Mutations in a minibinder against Lin1299 protein

An arginine stood out on the helical surface of the target, Lin1299 protein, surrounded by acidic and aromatic side chains from both helices of a 68-residue minibinder. All structures here were computed, and each change in binding reflects how a structure prediction model rated that mutant's interface, not a measurement.

Target sequence: MTSKQKEFIDQLLLEKEWELTNDLQSYNDGEVTQEVAANIIEYLISCDDTANAAAIRVEMMNRMTDRQKNFITELLSEKIWKTTSEIEIFLSSNNTEVDKYTASVIIEYLLSCKNKYNLAI

Starting binder: MSEREFEEMFLDFMEAMDEAERALEERLASLSPEEAIELRDRGYQAFERAEMRFHDMYIEFRRRRRRR

That arginine, the target's Arg67, formed salt bridges with the binder's Asp18, Glu21 and Glu51. Each mutant was made from the current lead, initially the starting binder.

1. Changing phenylalanine 10 to tyrosine was predicted to boost binding. Both rings, on the binder's first helix, rested against target Met61, so the contacts did not explain the benefit of the added hydroxyl. This mutant became the current lead.

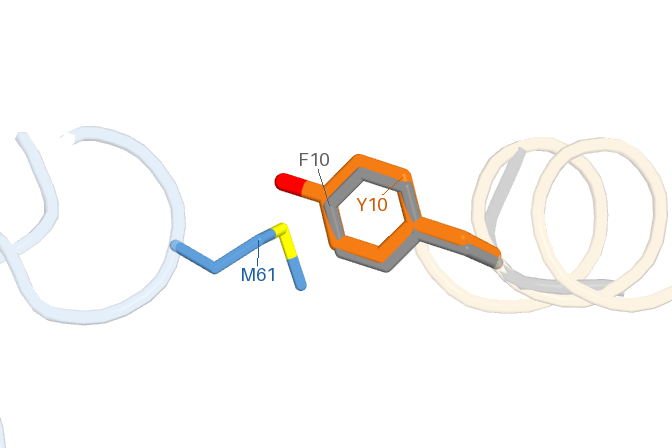
Phenylalanine 10 to tyrosine beside target Met61, with the old side chain gray, the new one orange and the target blue. Each close-up shows one of several predicted models, with close polar atoms joined by dashes; only those that persist from model to model count as bonds in the text.

2. Mutating tyrosine 44 to tryptophan was expected to hurt. On the second helix, Tyr44 had lain against target Arg67 and Phe71. The mutant could not be placed reliably, perhaps because the larger ring did not fit there.

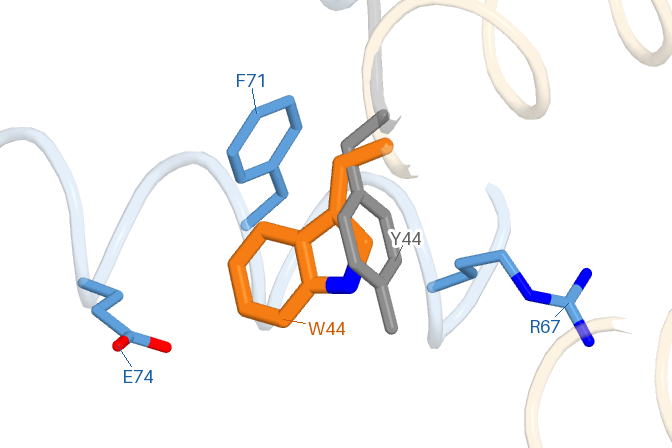
Tyrosine 44 to tryptophan, with target Arg67, Phe71 and Glu74.

3. With arginine 40 to lysine, phenylalanine 47 to methionine and glutamate 51 to phenylalanine, predicted affinity was far lower. Arg40 had paired with target Glu74 and Glu78, while Phe47 and Glu51 had met target Arg67. No dependable pose emerged, and the blame could not be divided among these second-helix mutations.

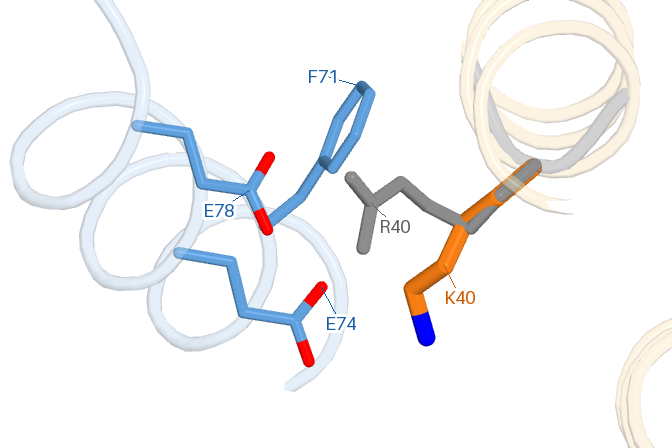
Arginine 40 to lysine, overlaid on the earlier pose near target Phe71, Glu74 and Glu78.

4. The glutamate 51 to lysine mutant was expected to be a much weaker binder. Its placement was uncertain, but reversing the charge probably turned the salt bridge with target Arg67 into repulsion.

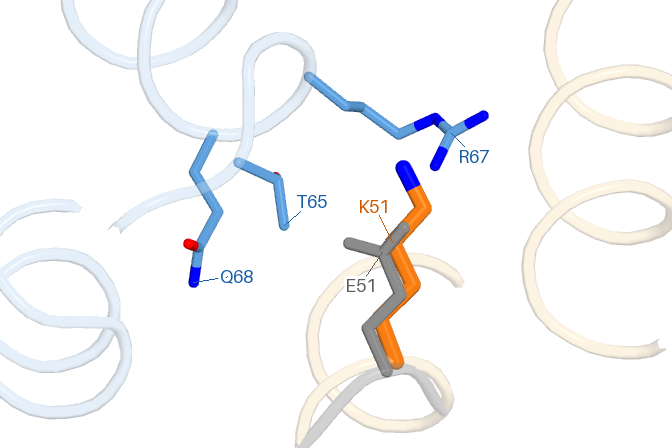
Glutamate 51 to lysine, overlaid near target Thr65, Arg67 and Gln68.

5. Changing isoleucine 59 to tyrosine reduced predicted binding. Late in the second helix, Ile59 had only grazed target Asn62 and Tyr101. The mutant lacked a reliable pose, and those faint contacts offered no explanation.

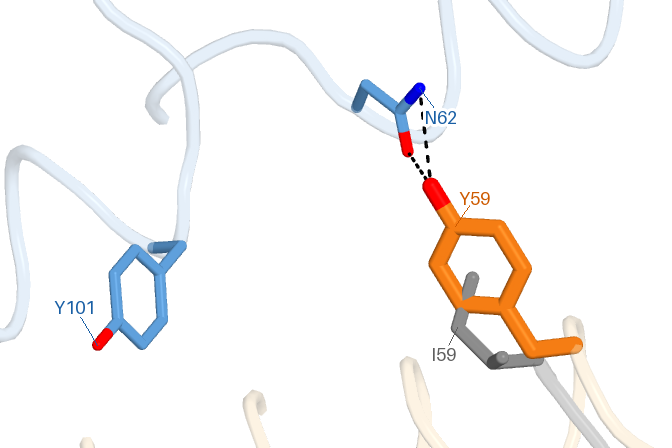
Isoleucine 59 to tyrosine, with target Asn62 and Tyr101.

6. Shortening glutamate 21 to aspartate was predicted to diminish binding sharply. Glu21 had reached from the first helix to form a salt bridge with target Arg67. Aspartate kept the charge but may have fallen short, although no trustworthy pose was available to confirm this.

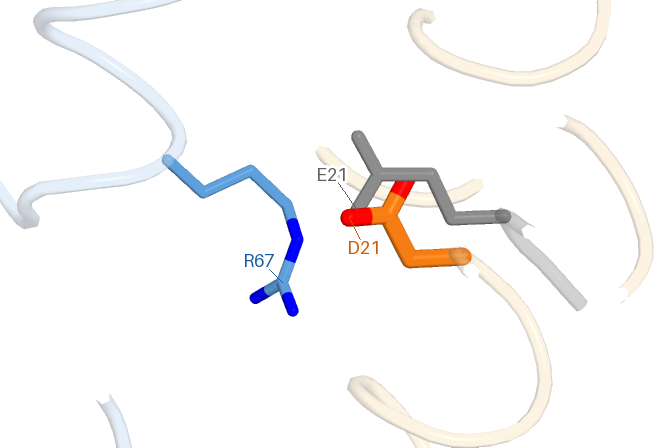
Glutamate 21 to aspartate, with target Arg67.

7. Together, arginine 40 to isoleucine, arginine 49 to histidine and tyrosine 58 to phenylalanine were expected to hurt badly. The arginines had formed salt bridges with target Glu74, Glu78 and Glu108, while Tyr58 had touched target Met61 and hydrogen-bonded to the backbone of target Arg57. The new arrangement was uncertain, but lost charge pairing was a plausible cause.

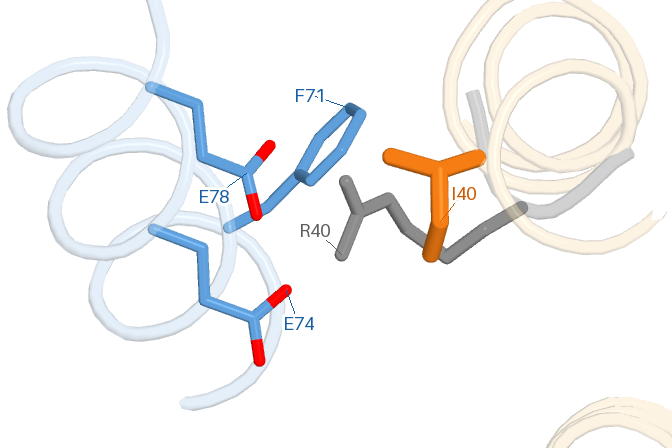
Arginine 40 to isoleucine, overlaid near target Phe71, Glu74 and Glu78.

8. Combining methionine 14 to alanine, isoleucine 37 to alanine and histidine 55 to arginine gave much lower predicted affinity. Met14 had leaned on target Lys4, and Ile37 had brushed target Asn115. His55 had hydrogen-bonded to the target's Asn62 and Met61 backbone, beside its Lys100 and Tyr101. Arginine may have been repelled by that lysine, but the combined mutations and an unresolved pose left the cause open.

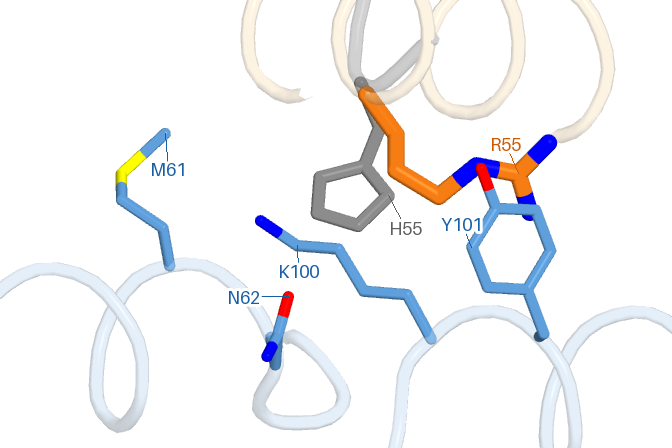
Histidine 55 to arginine, overlaid near target Met61, Asn62, Lys100 and Tyr101.

9. A mutant carrying glutamate 48 to aspartate, histidine 55 to phenylalanine and aspartate 56 to methionine was expected to be a far weaker binder. Glu48 had hydrogen-bonded to target Gln68 and Ser104, His55 to target Asn62, and Asp56 to target Tyr101. Shortening or removing these polar groups probably disrupted those bonds, though the mutant could not be confidently positioned.

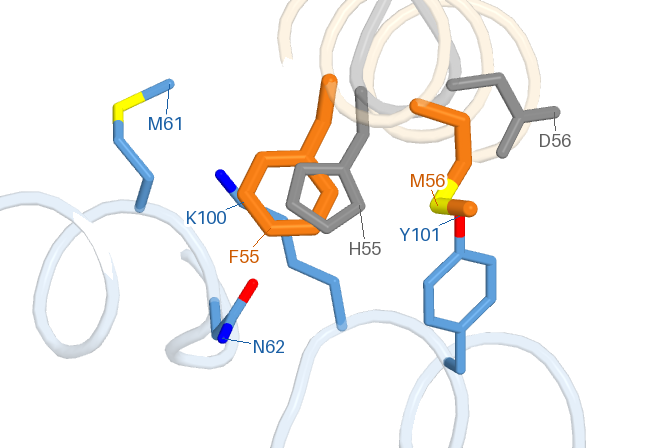
Histidine 55 to phenylalanine and aspartate 56 to methionine, overlaid near target Met61, Asn62, Lys100 and Tyr101.

10. With leucine 11 to phenylalanine, glutamate 48 to asparagine and histidine 55 to tyrosine, predicted binding was greatly improved. Leu11 had touched only target Phe8, whereas Phe11 also reached target Glu7, Gln11 and Met60. Asn48 preserved the hydrogen bonds to target Gln68 and Ser104. Tyr55 kept the bond to target Asn62 and lay against target Met61 instead of bonding to its backbone. Broader aromatic packing may have helped, but no mutation could be credited alone. All three entered the current lead.

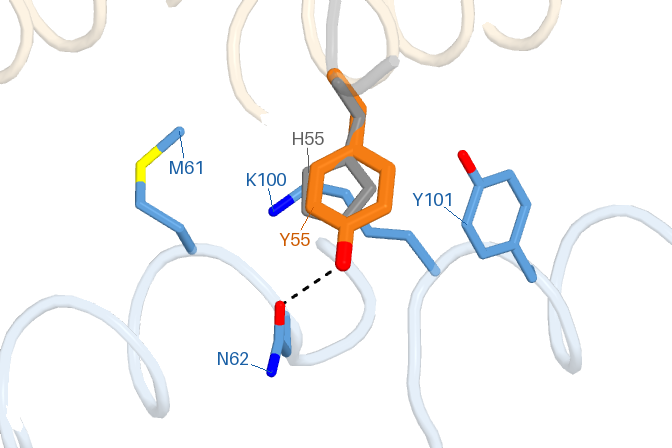
Histidine 55 to tyrosine, with target Met61, Asn62, Lys100 and Tyr101.

11. Reverting tyrosine 10 to phenylalanine, asparagine 48 to glutamate and tyrosine 55 to histidine was predicted to diminish binding greatly. Binder positions 10 and 11 both lost touch with target Met60, and position 55 lost its hydrogen bond to target Asn62. The binder's Phe11 apparently could not sustain the gains by itself.

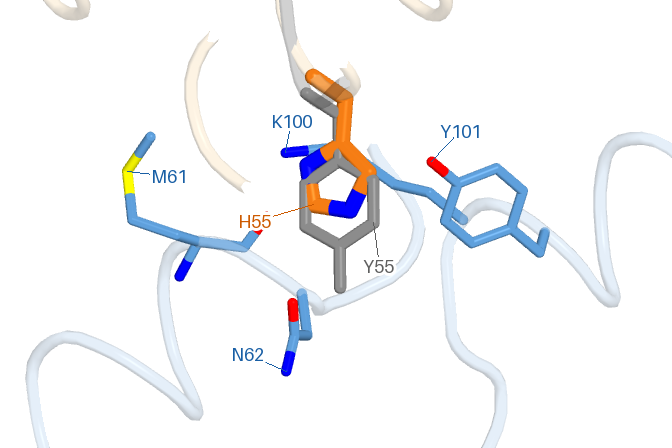
Tyrosine 55 to histidine, with target Met61, Asn62, Lys100 and Tyr101.

12. Switching arginine 62 to glutamate left predicted binding essentially unchanged. Near the end of the second helix, Arg62 had rested on target Val58, while glutamate found no lasting partner. That contact seemed dispensable, and the current lead stayed.

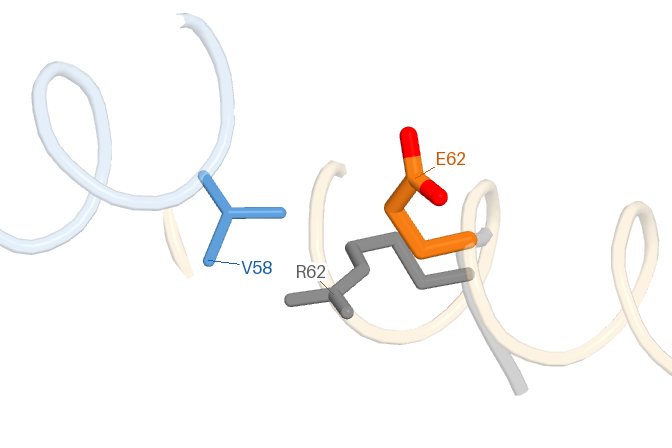
Arginine 62 to glutamate, with target Val58.

13. Mutating methionine 14 to threonine was expected to make little difference. The shorter first-helix side chain gave up packing against target Thr65 and only skimmed target Lys4. The binder's Glu51 gained packing against that threonine, possibly compensating. The mutation was not kept.

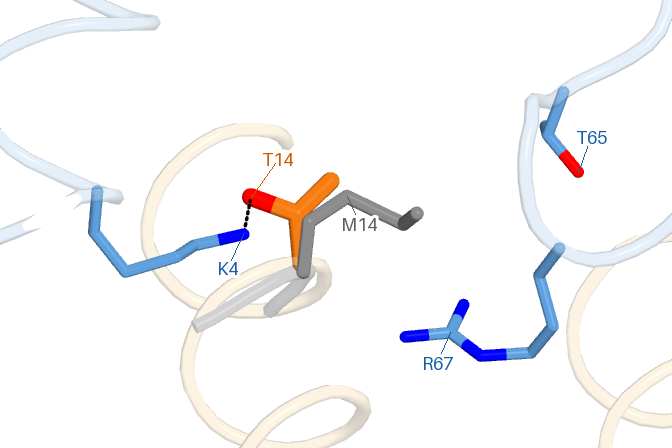
Methionine 14 to threonine, with target Lys4, Thr65 and Arg67.

14. For arginine 40 to tyrosine, predicted affinity was much lower. No reliable pose was found, but a neutral ring could not replace the salt bridges to target Glu74 and Glu78. Every mutant lacking Arg40 had fared poorly, though only this one isolated the position.

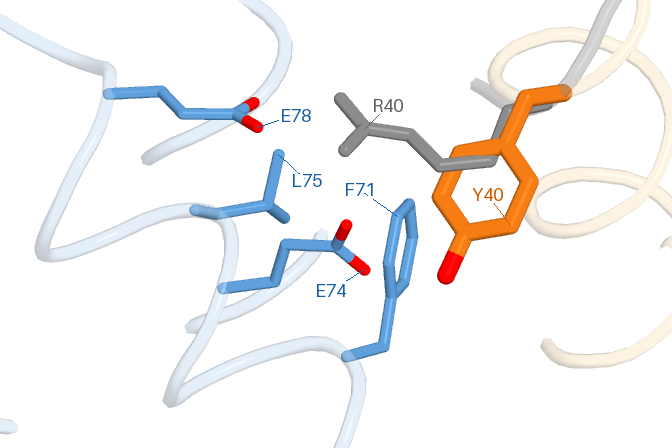
Arginine 40 to tyrosine, overlaid near target Phe71, Glu74, Leu75 and Glu78.

15. Changing tyrosine 10 to methionine, arginine 49 to proline and tyrosine 58 to lysine was expected to hurt severely. Both tyrosines had packed against target Met61, and Arg49 had paired with target Glu108. Proline may also have distorted the second helix, but the pose was too uncertain to tell.

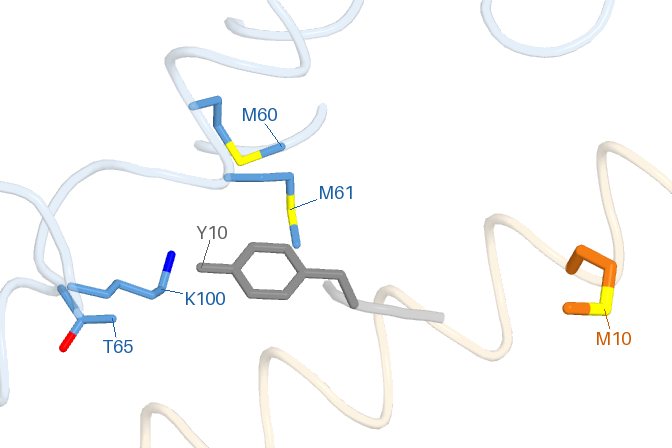
Tyrosine 10 to methionine, overlaid near target Met60, Met61, Thr65 and Lys100.

16. The asparagine 48 to tryptophan mutant was expected to be a much weaker binder. The ring spread over target Phe71, Ser104, Ile107 and Glu108, but the hydrogen bonds to target Gln68 and Ser104 disappeared. Extra packing seemed a poor substitute for a polar fit.

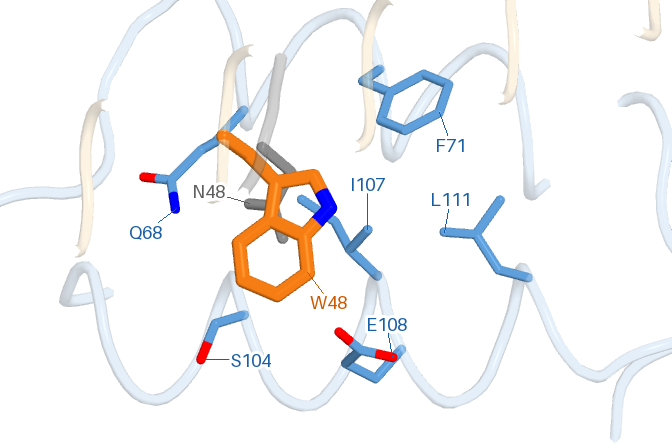
Asparagine 48 to tryptophan, with target Gln68, Phe71, Ser104, Ile107 and Glu108.

17. Changing isoleucine 59 to lysine gave higher predicted affinity. Either side chain made only glancing contact with target Tyr101, and the binder's Glu3 lost its salt bridge to target Arg57, so the contacts did not account for the gain. Lys59 joined the current lead.

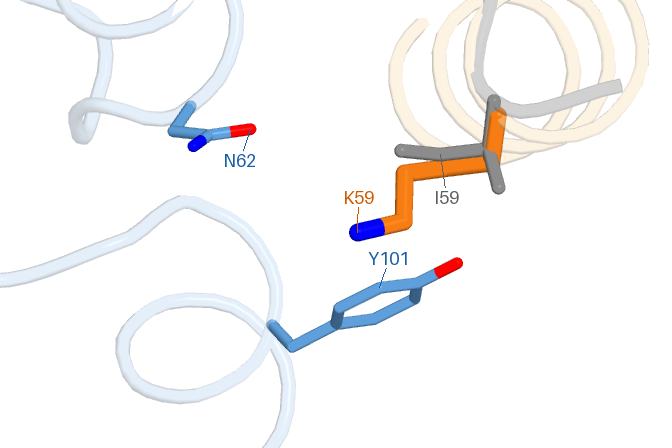
Isoleucine 59 to lysine, with target Asn62 and Tyr101.

18. Mutating glutamate 8 to isoleucine was predicted to diminish binding. On the first helix, Glu8 had lain against target Phe8 and Ile45, whereas isoleucine scarcely reached the latter. The branched side chain may have fitted less well, and the binder's neighboring Glu7 also lost packing against target Phe8 and Arg57.

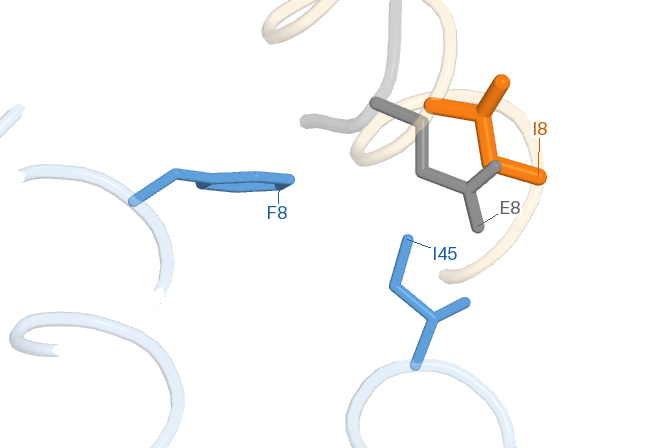
Glutamate 8 to isoleucine, with target Phe8 and Ile45.

19. With methionine 14 to glutamate, predicted affinity was about the same. Glu14 stayed against target Lys4 and traded contact with target Thr65 for a salt bridge to target Arg67. That arginine already had acidic partners, so another perhaps added little. The mutation was not kept.

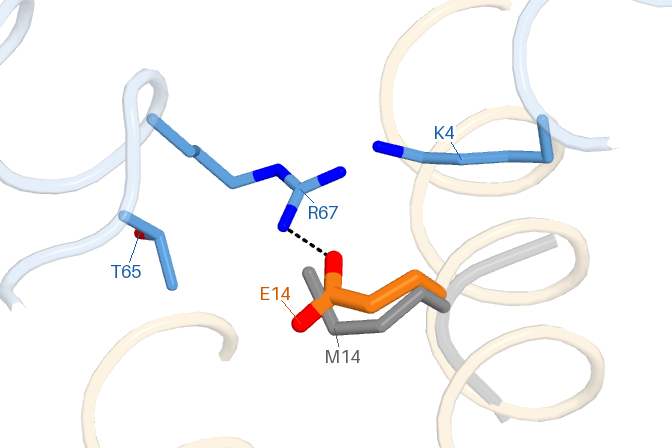
Methionine 14 to glutamate, with target Lys4, Thr65 and Arg67.

The best design was mutant 17, which differed from the start by Tyr10, Phe11, Asn48, Tyr55 and Lys59. Its interface was confidently modelled, and it was expected to be a far stronger binder than the starting design.

Final binder: MSEREFEEMYFDFMEAMDEAERALEERLASLSPEEAIELRDRGYQAFNRAEMRFYDMYKEFRRRRRRR

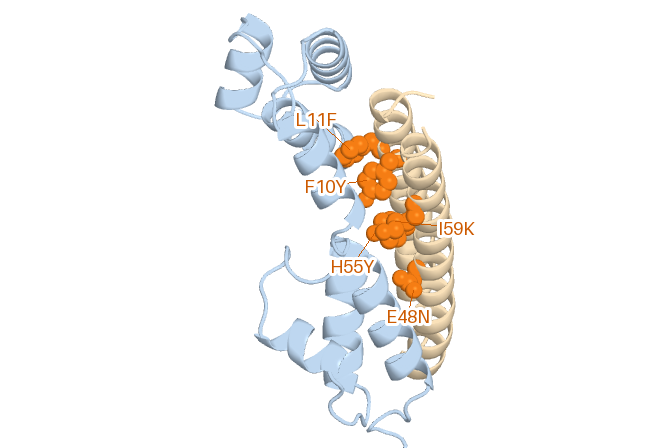
The final complex, with the target pale blue, the binder pale orange and the side chains changed from the start as orange spheres.

Overall, the predictions favored a binder that matched the target's charges: glutamates at binder positions 21 and 51 for target Arg67, and arginine at 40 for target Glu74 and Glu78. They favored a hydrogen-bonding side chain such as asparagine at 48, facing target Gln68 and Ser104. Aromatic residues at 10, 11 and 55 did well around target Phe8, Met60, Met61 and Tyr101, although the gains at 11, 48 and 55 were seen only as a group. Lysine was preferred at 59, while 14 and 62 tolerated the substitutions tried. The predictions disfavored a shorter acid at 21, a reversed charge at 51, tryptophan at 44 or 48, tyrosine at 40 or 59, and isoleucine at 8.